A minibinder against an actinomycete ATP-binding protein

The starting design was a 70-residue minibinder that laid its first two helices against a largely helical face of an ATP-binding protein from Actinomycetota.

Target sequence: MRPAVVLVSGAPGSGKTTLAGPLSRQLGLPLIAKDVIKERLTAALPQPSPGGPDPLTWSRTVGRAAMEVMWALAGQPVPVMLEANFRPRSNIEREQLLALDRPIIEVYCQCPPGLAAERYALRATTGRRDSRTHVVTALTGEILAEFDTPMGVGELVTVDTSGPVDVGRVASQVRALLAPVAG

Starting design: MIVKLKKSPKEIMVDLVIRLMETKDKKERRAIGSLLAIMLYILEEGDKNEVDIDELSPEERKILEKVENS

Predicted complex (target, then binder):
Amino acid sequence: MRPAVVLVSGAPGSGKTTLAGPLSRQLGLPLIAKDVIKERLTAALPQPSPGGPDPLTWSRTVGRAAMEVMWALAGQPVPVMLEANFRPRSNIEREQLLALDRPIIEVYCQCPPGLAAERYALRATTGRRDSRTHVVTALTGEILAEFDTPMGVGELVTVDTSGPVDVGRVASQVRALLAPVAG
Amino acid sequence: MIVKLKKSPKEIMVDLVIRLMETKDKKERRAIGSLLAIMLYILEEGDKNEVDIDELSPEERKILEKVENS
Repeated sequence: MRPAVVLVSGAPGSGKTTLAGPLSRQLGLPLIAKDVIKERLTAALPQPSPGGPDPLTWSRTVGRAAMEVMWALAGQPVPVMLEANFRPRSNIEREQLLALDRPIIEVYCQCPPGLAAERYALRATTGRRDSRTHVVTALTGEILAEFDTPMGVGELVTVDTSGPVDVGRVASQVRALLAPVAG
Repeated sequence: MIVKLKKSPKEIMVDLVIRLMETKDKKERRAIGSLLAIMLYILEEGDKNEVDIDELSPEERKILEKVENS
């Protein structure tokens, strides 16, 4: 039996995190969010010593560690929801998702790049984001363009996150793709 | 078999992240990710500082032993 994976994807600032929580609760699935793991790792780890990696390099290293934790948790024999800034043009990330060998439902958060950038910057200035965890506080149009398409590794549900989202409707769409219940 | 960790979970996590920076081996990276998840779990549970080594893969046991002895 191959339990499903529900993937929440989209650009930073696209509303992935805002959607993923309520959606996971309505679907009854554990949510494995890369940024939450990264924040936990950052809080537990000391700052690098002088002569060690600079803050950006360290943040990227902790981010890679958070991804490895996410993959370990995703290997559990239960349906899960994954949320991260999955990069559609990364062959490595595509291979990691396909290597799960599980049915994938991708919930792609579609948001205009300008709005995503605005939302991302606002979270940095309001303190809703741990600055030790997320050194980058602004996004360029070039970075956001990397996320202008879904990963494309499973059944697709596109969600317009430029305005309010009817989470119940999204959950119904996802459940329809999960039927019949896999095992 | 439940064994007591030789170092605190935070010390082990530092060593695991440093090792992750140095390794090119995908198998080792996955084992490090699994061990980091376990360390985070131990911190959430209020510091038993114990691990069931029968639940670890051979690679995970090898890496844990190395970081605890370094």

Helix 1 covered the target's Ala44, Leu45, Pro46, Pro53, Trp58, Thr61 and Ala65. Helix 2 rested on its Leu41, Val69 and Trp71 and formed salt bridges with its Arg40 and Glu68. All structures and changes in binding were computed, not measured. Each mutant was compared with the reference, the best design up to then.

The first mutant combined L36F and A37I in helix 2. Leu36 had packed on target Val69, while Ala37 grazed target Val69 and Leu73. Here's what the pair did: it sharply lowered predicted affinity. No reliable pose emerged, perhaps because the larger side chains crowded the helices apart.

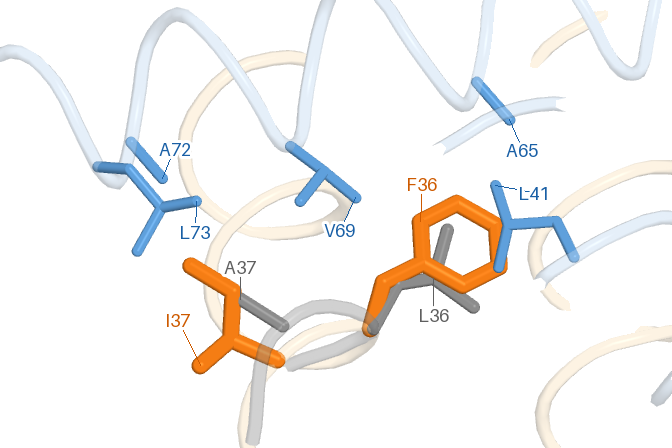
L36F and A37I near target Leu41, Val69 and Leu73, with old side chains gray, new ones orange and target residues blue. Throughout, dashed lines are the polar contacts of just the one model drawn; only those that persist from model to model count as bonds in the text.

G33N and E44S replaced a glycine skimming target Glu68, Val69 and Ala72, and the glutamate paired with target Arg40. What they did, basically, was greatly reduce predicted binding. The pose became uncertain; crowding at 33 or loss of the salt bridge could have been responsible.

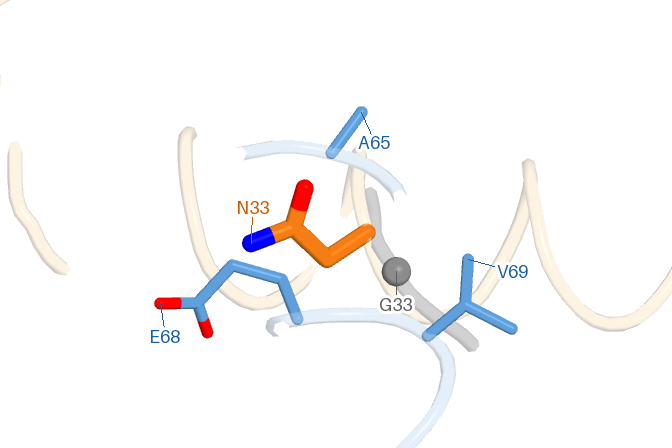
G33N beside target Ala65, Glu68 and Val69.

A37I was next paired with L43V, whose original leucine brushed target Ala44. Their effect on predicted binding was to weaken it. There was no dependable pose. Both mutations introduced beta-branched residues, which helices accommodate less readily, but neither was tested alone.

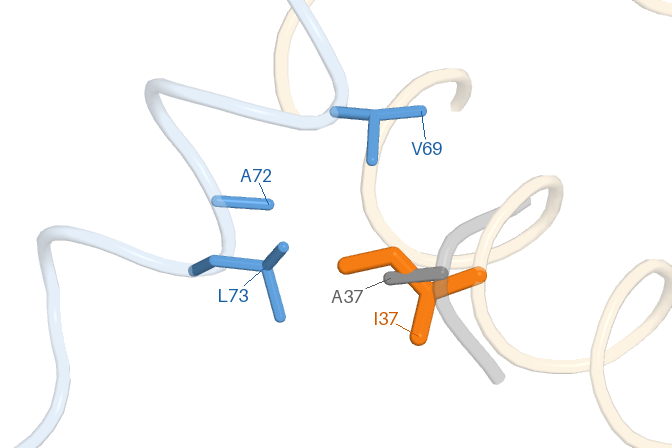
A37I beside target Val69, Ala72 and Leu73.

In helix 1, K10R replaced a lysine just reaching target Ala44, and V14F a valine lying on target Leu45 and Pro46. Together they raised predicted affinity greatly, and this mutant became the reference. Arg10 hydrogen-bonded to the backbone of target Ala44, while Phe14 kept the valine's contacts and reached target Trp58, as did the binder's Ile18. Fuller hydrophobic packing plausibly helped, although binder Arg30 lost its hold on target Glu68 and Trp71, and binder Arg29 neared the like-charged target Arg64.

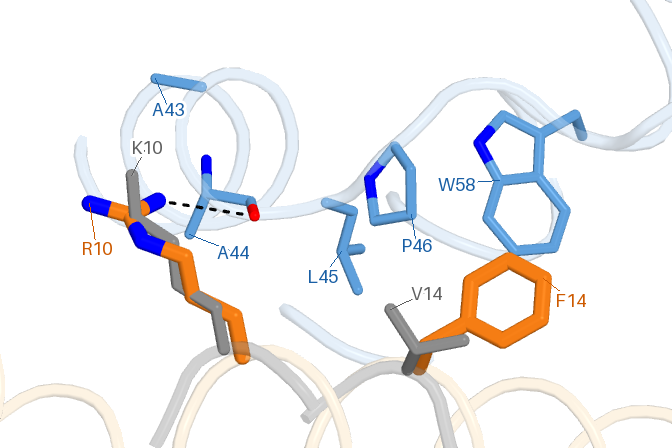
V14F and K10R with target Ala44, Leu45, Pro46 and Trp58.

R10F and G33E changed that hydrogen-bonding arginine and the glycine facing target Glu68, Val69 and Ala72. What they did was cut predicted binding severely, leaving no trustworthy pose. Phenylalanine's side chain cannot donate the hydrogen bond, and glutamate may have brought both bulk and repulsion beside target Glu68.

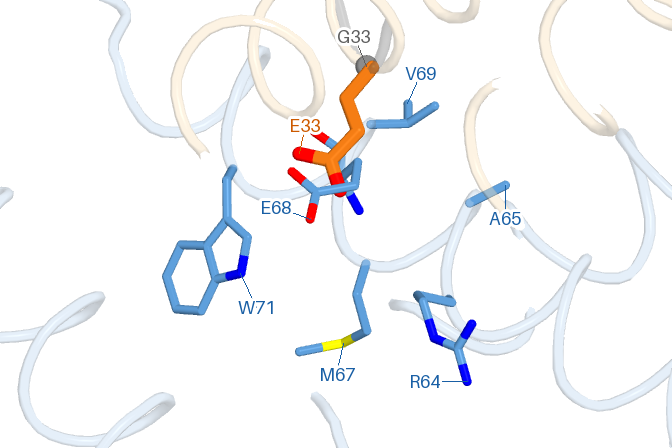
G33E laid onto the reference pose, near target Ala65, Glu68 and Val69.

L36Q altered only the leucine resting on target Val69. It weakened predicted binding drastically. The model could not place the binder with confidence, probably because a polar amide is a poor partner for that hydrophobic surface.

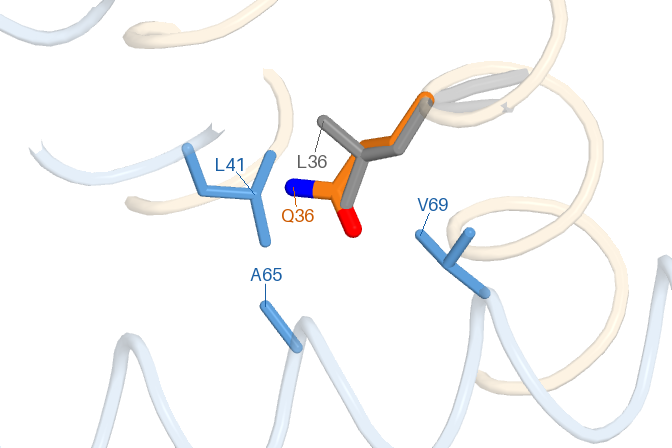
L36Q laid onto the reference pose, near target Leu41, Ala65 and Val69.

L20F enlarged a helix 1 residue lying against target Arg64 and Ala65. Here's what it did to the binder: it raised predicted affinity, making this the new reference. Phe20 extended to target Glu68, binder Leu36 gained target Leu41, and binder Arg29 drew away from target Arg64. The broad ring probably covered more of the alanine and the nonpolar stems of its charged neighbors.

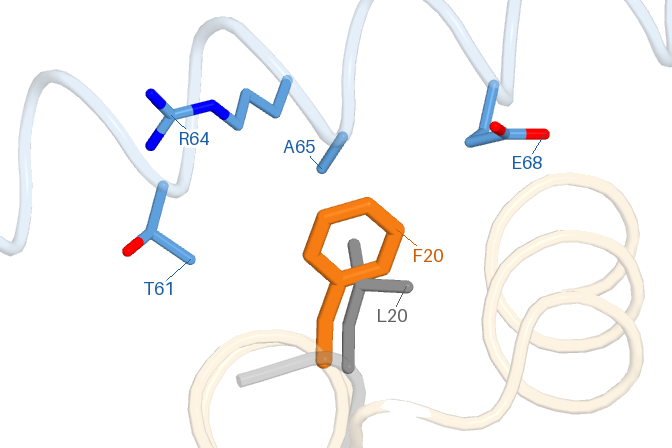
L20F with target Thr61, Arg64, Ala65 and Glu68.

Y41F in helix 2 and K66E in helix 3 changed residues with no steady target contact. What they did, basically, was reduce predicted binding by a large margin. Neither new residue engaged the target, so the contacts did not explain the loss.

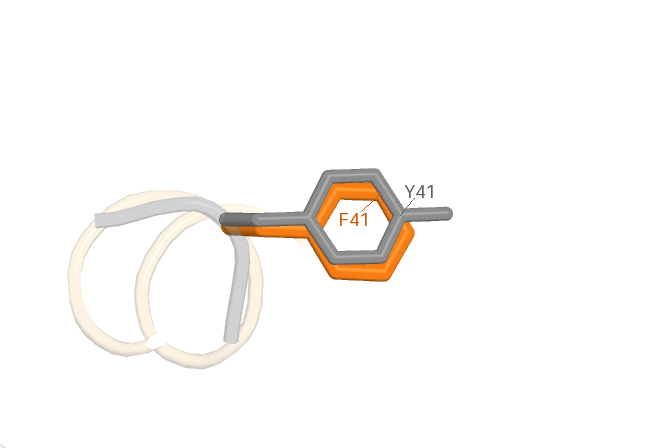
Y41F, with no target residue close enough to be drawn.

M13I replaced a methionine packed on target Ala44, and E45S a glutamate without lasting target contact. What they did to predicted binding was strengthen it, and both were carried forward. Ile13 touched target Leu45 as well as Ala44, binder Arg10 added a hydrogen bond to the backbone of target Ala43, and binder Met21 gained contact with target Trp58. Ser45 still made no steady contact. Isoleucine may have seated helix 1 more snugly, though the two mutations were never separated.

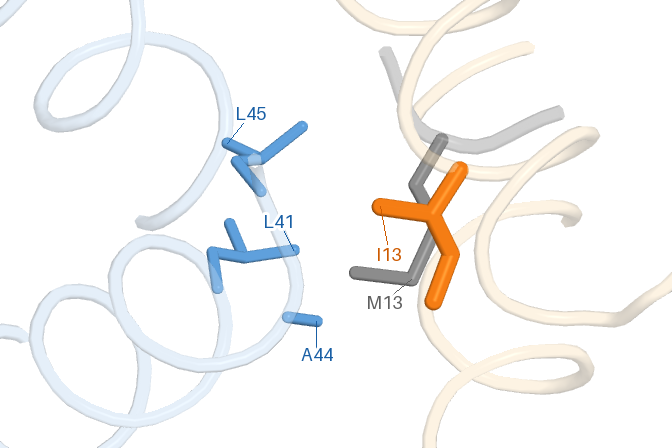
M13I with target Leu41, Ala44 and Leu45.

G33Y put an aromatic ring where glycine had skimmed target Glu68, Val69 and Ala72. Predicted affinity fell steeply, and no convincing pose remained. This isolated change, together with the asparagine and glutamate mutants, suggested there was little room for a side chain here.

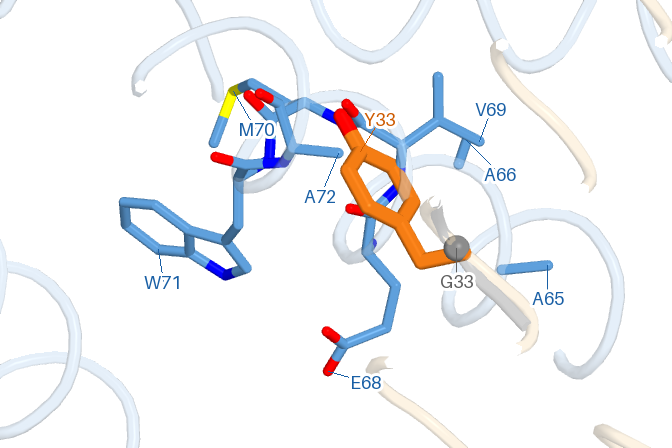
G33Y laid onto the reference pose, near target Glu68, Val69 and Ala72.

R10M replaced the arginine bonded to the backbone of target Ala43 and Ala44, and F20Q the ring covering target Arg64, Ala65 and Glu68. What the pair did was greatly reduce predicted binding. The pose was unresolved, and either the loss of a polar group at 10 or the arrival of one at 20 could have mattered.

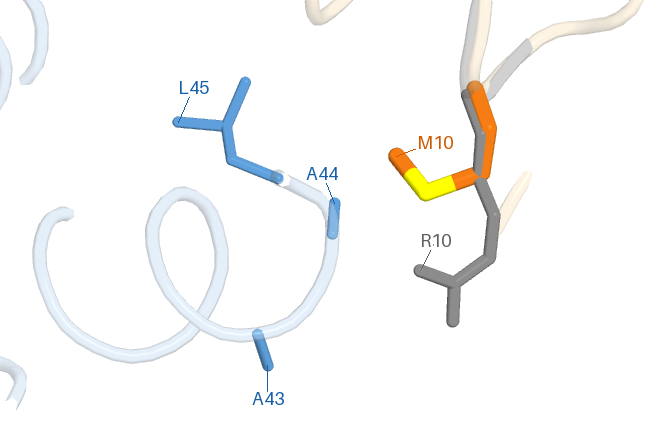
R10M laid onto the reference pose, near target Ala43, Ala44 and Leu45.

R29H and R30K changed neighboring arginines, the first close to target Arg64 and the second grazing target Glu68. Their effect on predicted binding was to weaken it severely, with no reliable pose. Easing a like-charge encounter might have been expected to help, so the reference's contacts offered little explanation.

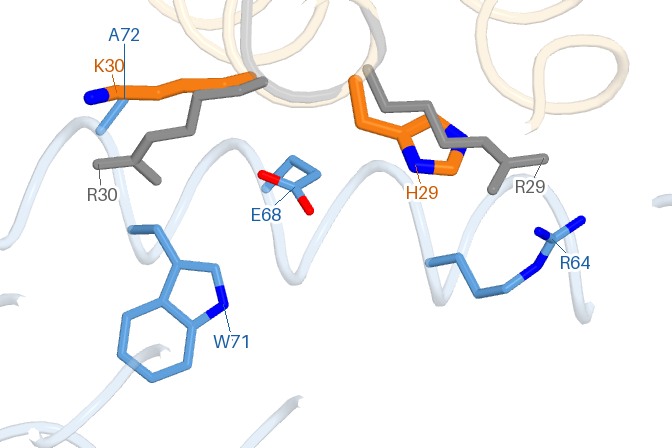
R29H and R30K laid onto the reference pose, near target Arg64, Glu68 and Trp71.

V17L lengthened a helix 1 residue packed against target Leu45 and Trp58. Here's what it did: it kept predicted affinity about the same, and the reference stood. Leu17 held the same partners, while binder Ile13 lost target Leu45. The site apparently accepted a larger hydrophobic group without rewarding it.

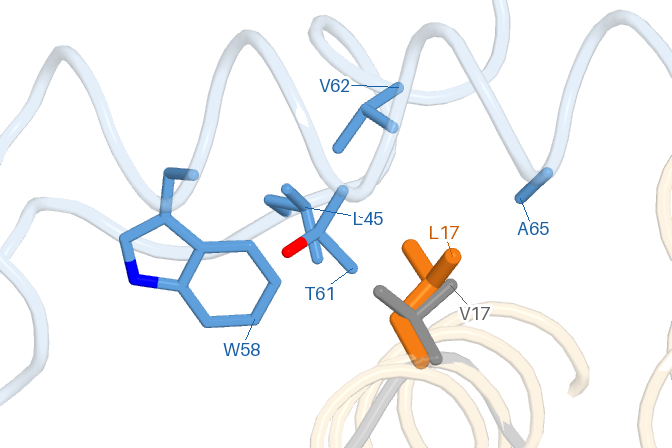
V17L with target Leu45, Trp58 and Val62.

F14V and F20L restored the starting residues in place of the rings on target Leu45, Pro46 and Trp58 and on target Arg64, Ala65 and Glu68. What this did, basically, was reduce predicted binding. Val14 lost target Trp58, as did binder Ile18 and Met21; Met21 also left target Pro53, and Leu20 lost target Arg64. A new salt bridge from binder Arg29 to target Glu68 apparently could not make up for the thinner packing.

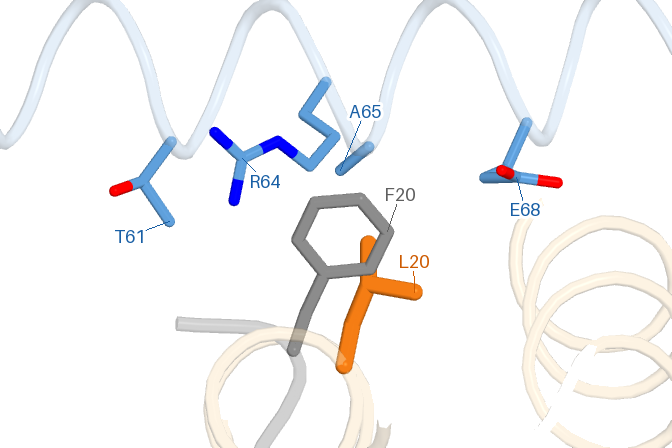
F20L with target Thr61, Arg64, Ala65 and Glu68.

I13V shortened the residue on target Ala44 and Leu45, while R30L replaced the arginine brushing target Glu68. They weakened predicted binding greatly, and the pose became uncertain. Valine may have underfilled its site, or leucine may have suited the acidic neighbor poorly.

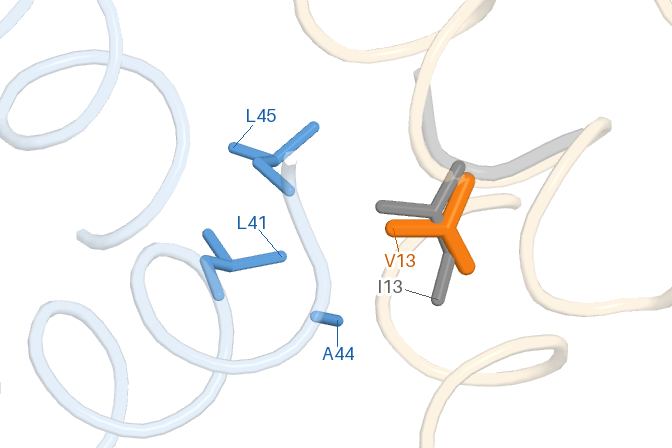
I13V laid onto the reference pose, near target Leu41, Ala44 and Leu45.

V17S changed the valine against target Leu45 and Trp58. Here's what it did: it sharply lowered predicted affinity, leaving no dependable pose. Since leucine had been tolerated, the likely problem was a small polar group where hydrophobic bulk was needed.

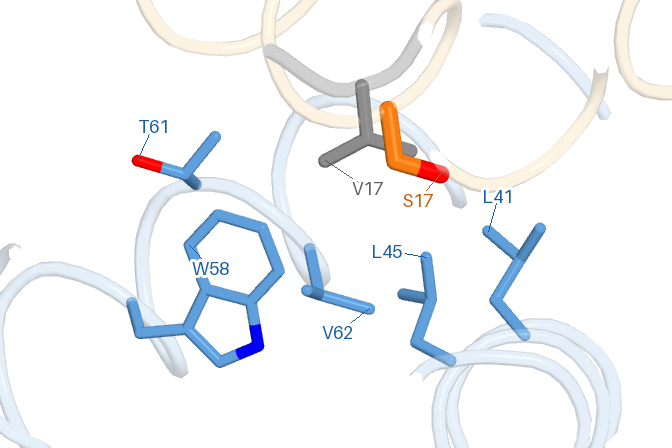
V17S laid onto the reference pose, near target Leu41, Leu45 and Trp58.

R10K returned lysine to the position hydrogen-bonded to the backbone of target Ala43 and Ala44. What it did was leave predicted binding roughly as it was, so Arg10 stayed. Lys10 only brushed target Ala44. The hydrogen bonds therefore seemed dispensable, suggesting that V14F had supplied most of the gain when it arrived with K10R.

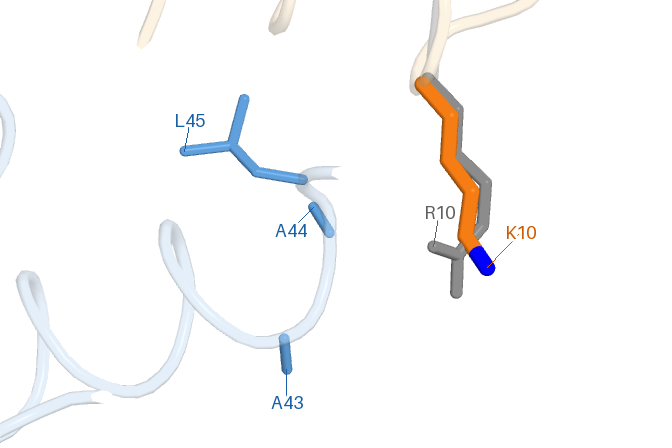
R10K with target Ala43, Ala44 and Leu45.

The best design carried K10R, M13I, V14F, L20F and E45S. It had a confidently modelled interface and was predicted to bind far better than the start.

Final design: MIVKLKKSPREIIFDLVIRFMETKDKKERRAIGSLLAIMLYILESGDKNEVDIDELSPEERKILEKVENS

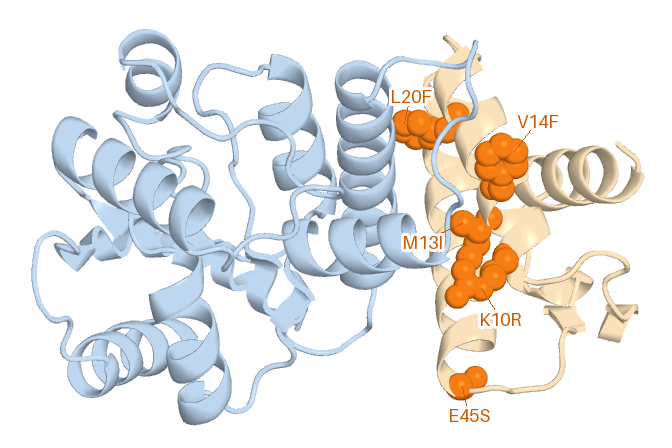
The final complex, with the target pale blue, the binder pale orange and side chains differing from the start as orange spheres.

The predictions favored a binder whose first helix spread hydrophobic side chains across this target: Ile13 on target Ala44 and Leu45, Phe14 on target Leu45, Pro46 and Trp58, valine or leucine at 17, and Ile18 and Met21 around target Trp58. Phenylalanine was preferred to leucine at 20, over target Arg64, Ala65 and Glu68. Arginine and lysine served about equally at 10.

On helix 2, they favored glycine at 33 and leucine at 36, against target Val69. Binder Leu40 on target Arg40 and Leu41, and binder Glu44 paired with target Arg40, completed the interface, though neither was tested alone. The clearest things to avoid were polar residues at 17 or 36 and bulk at 33. Enlarging Ala37, replacing Arg29 or Arg30, and changing Tyr41 or Lys66 also warranted caution, but those predicted losses came only from paired mutations.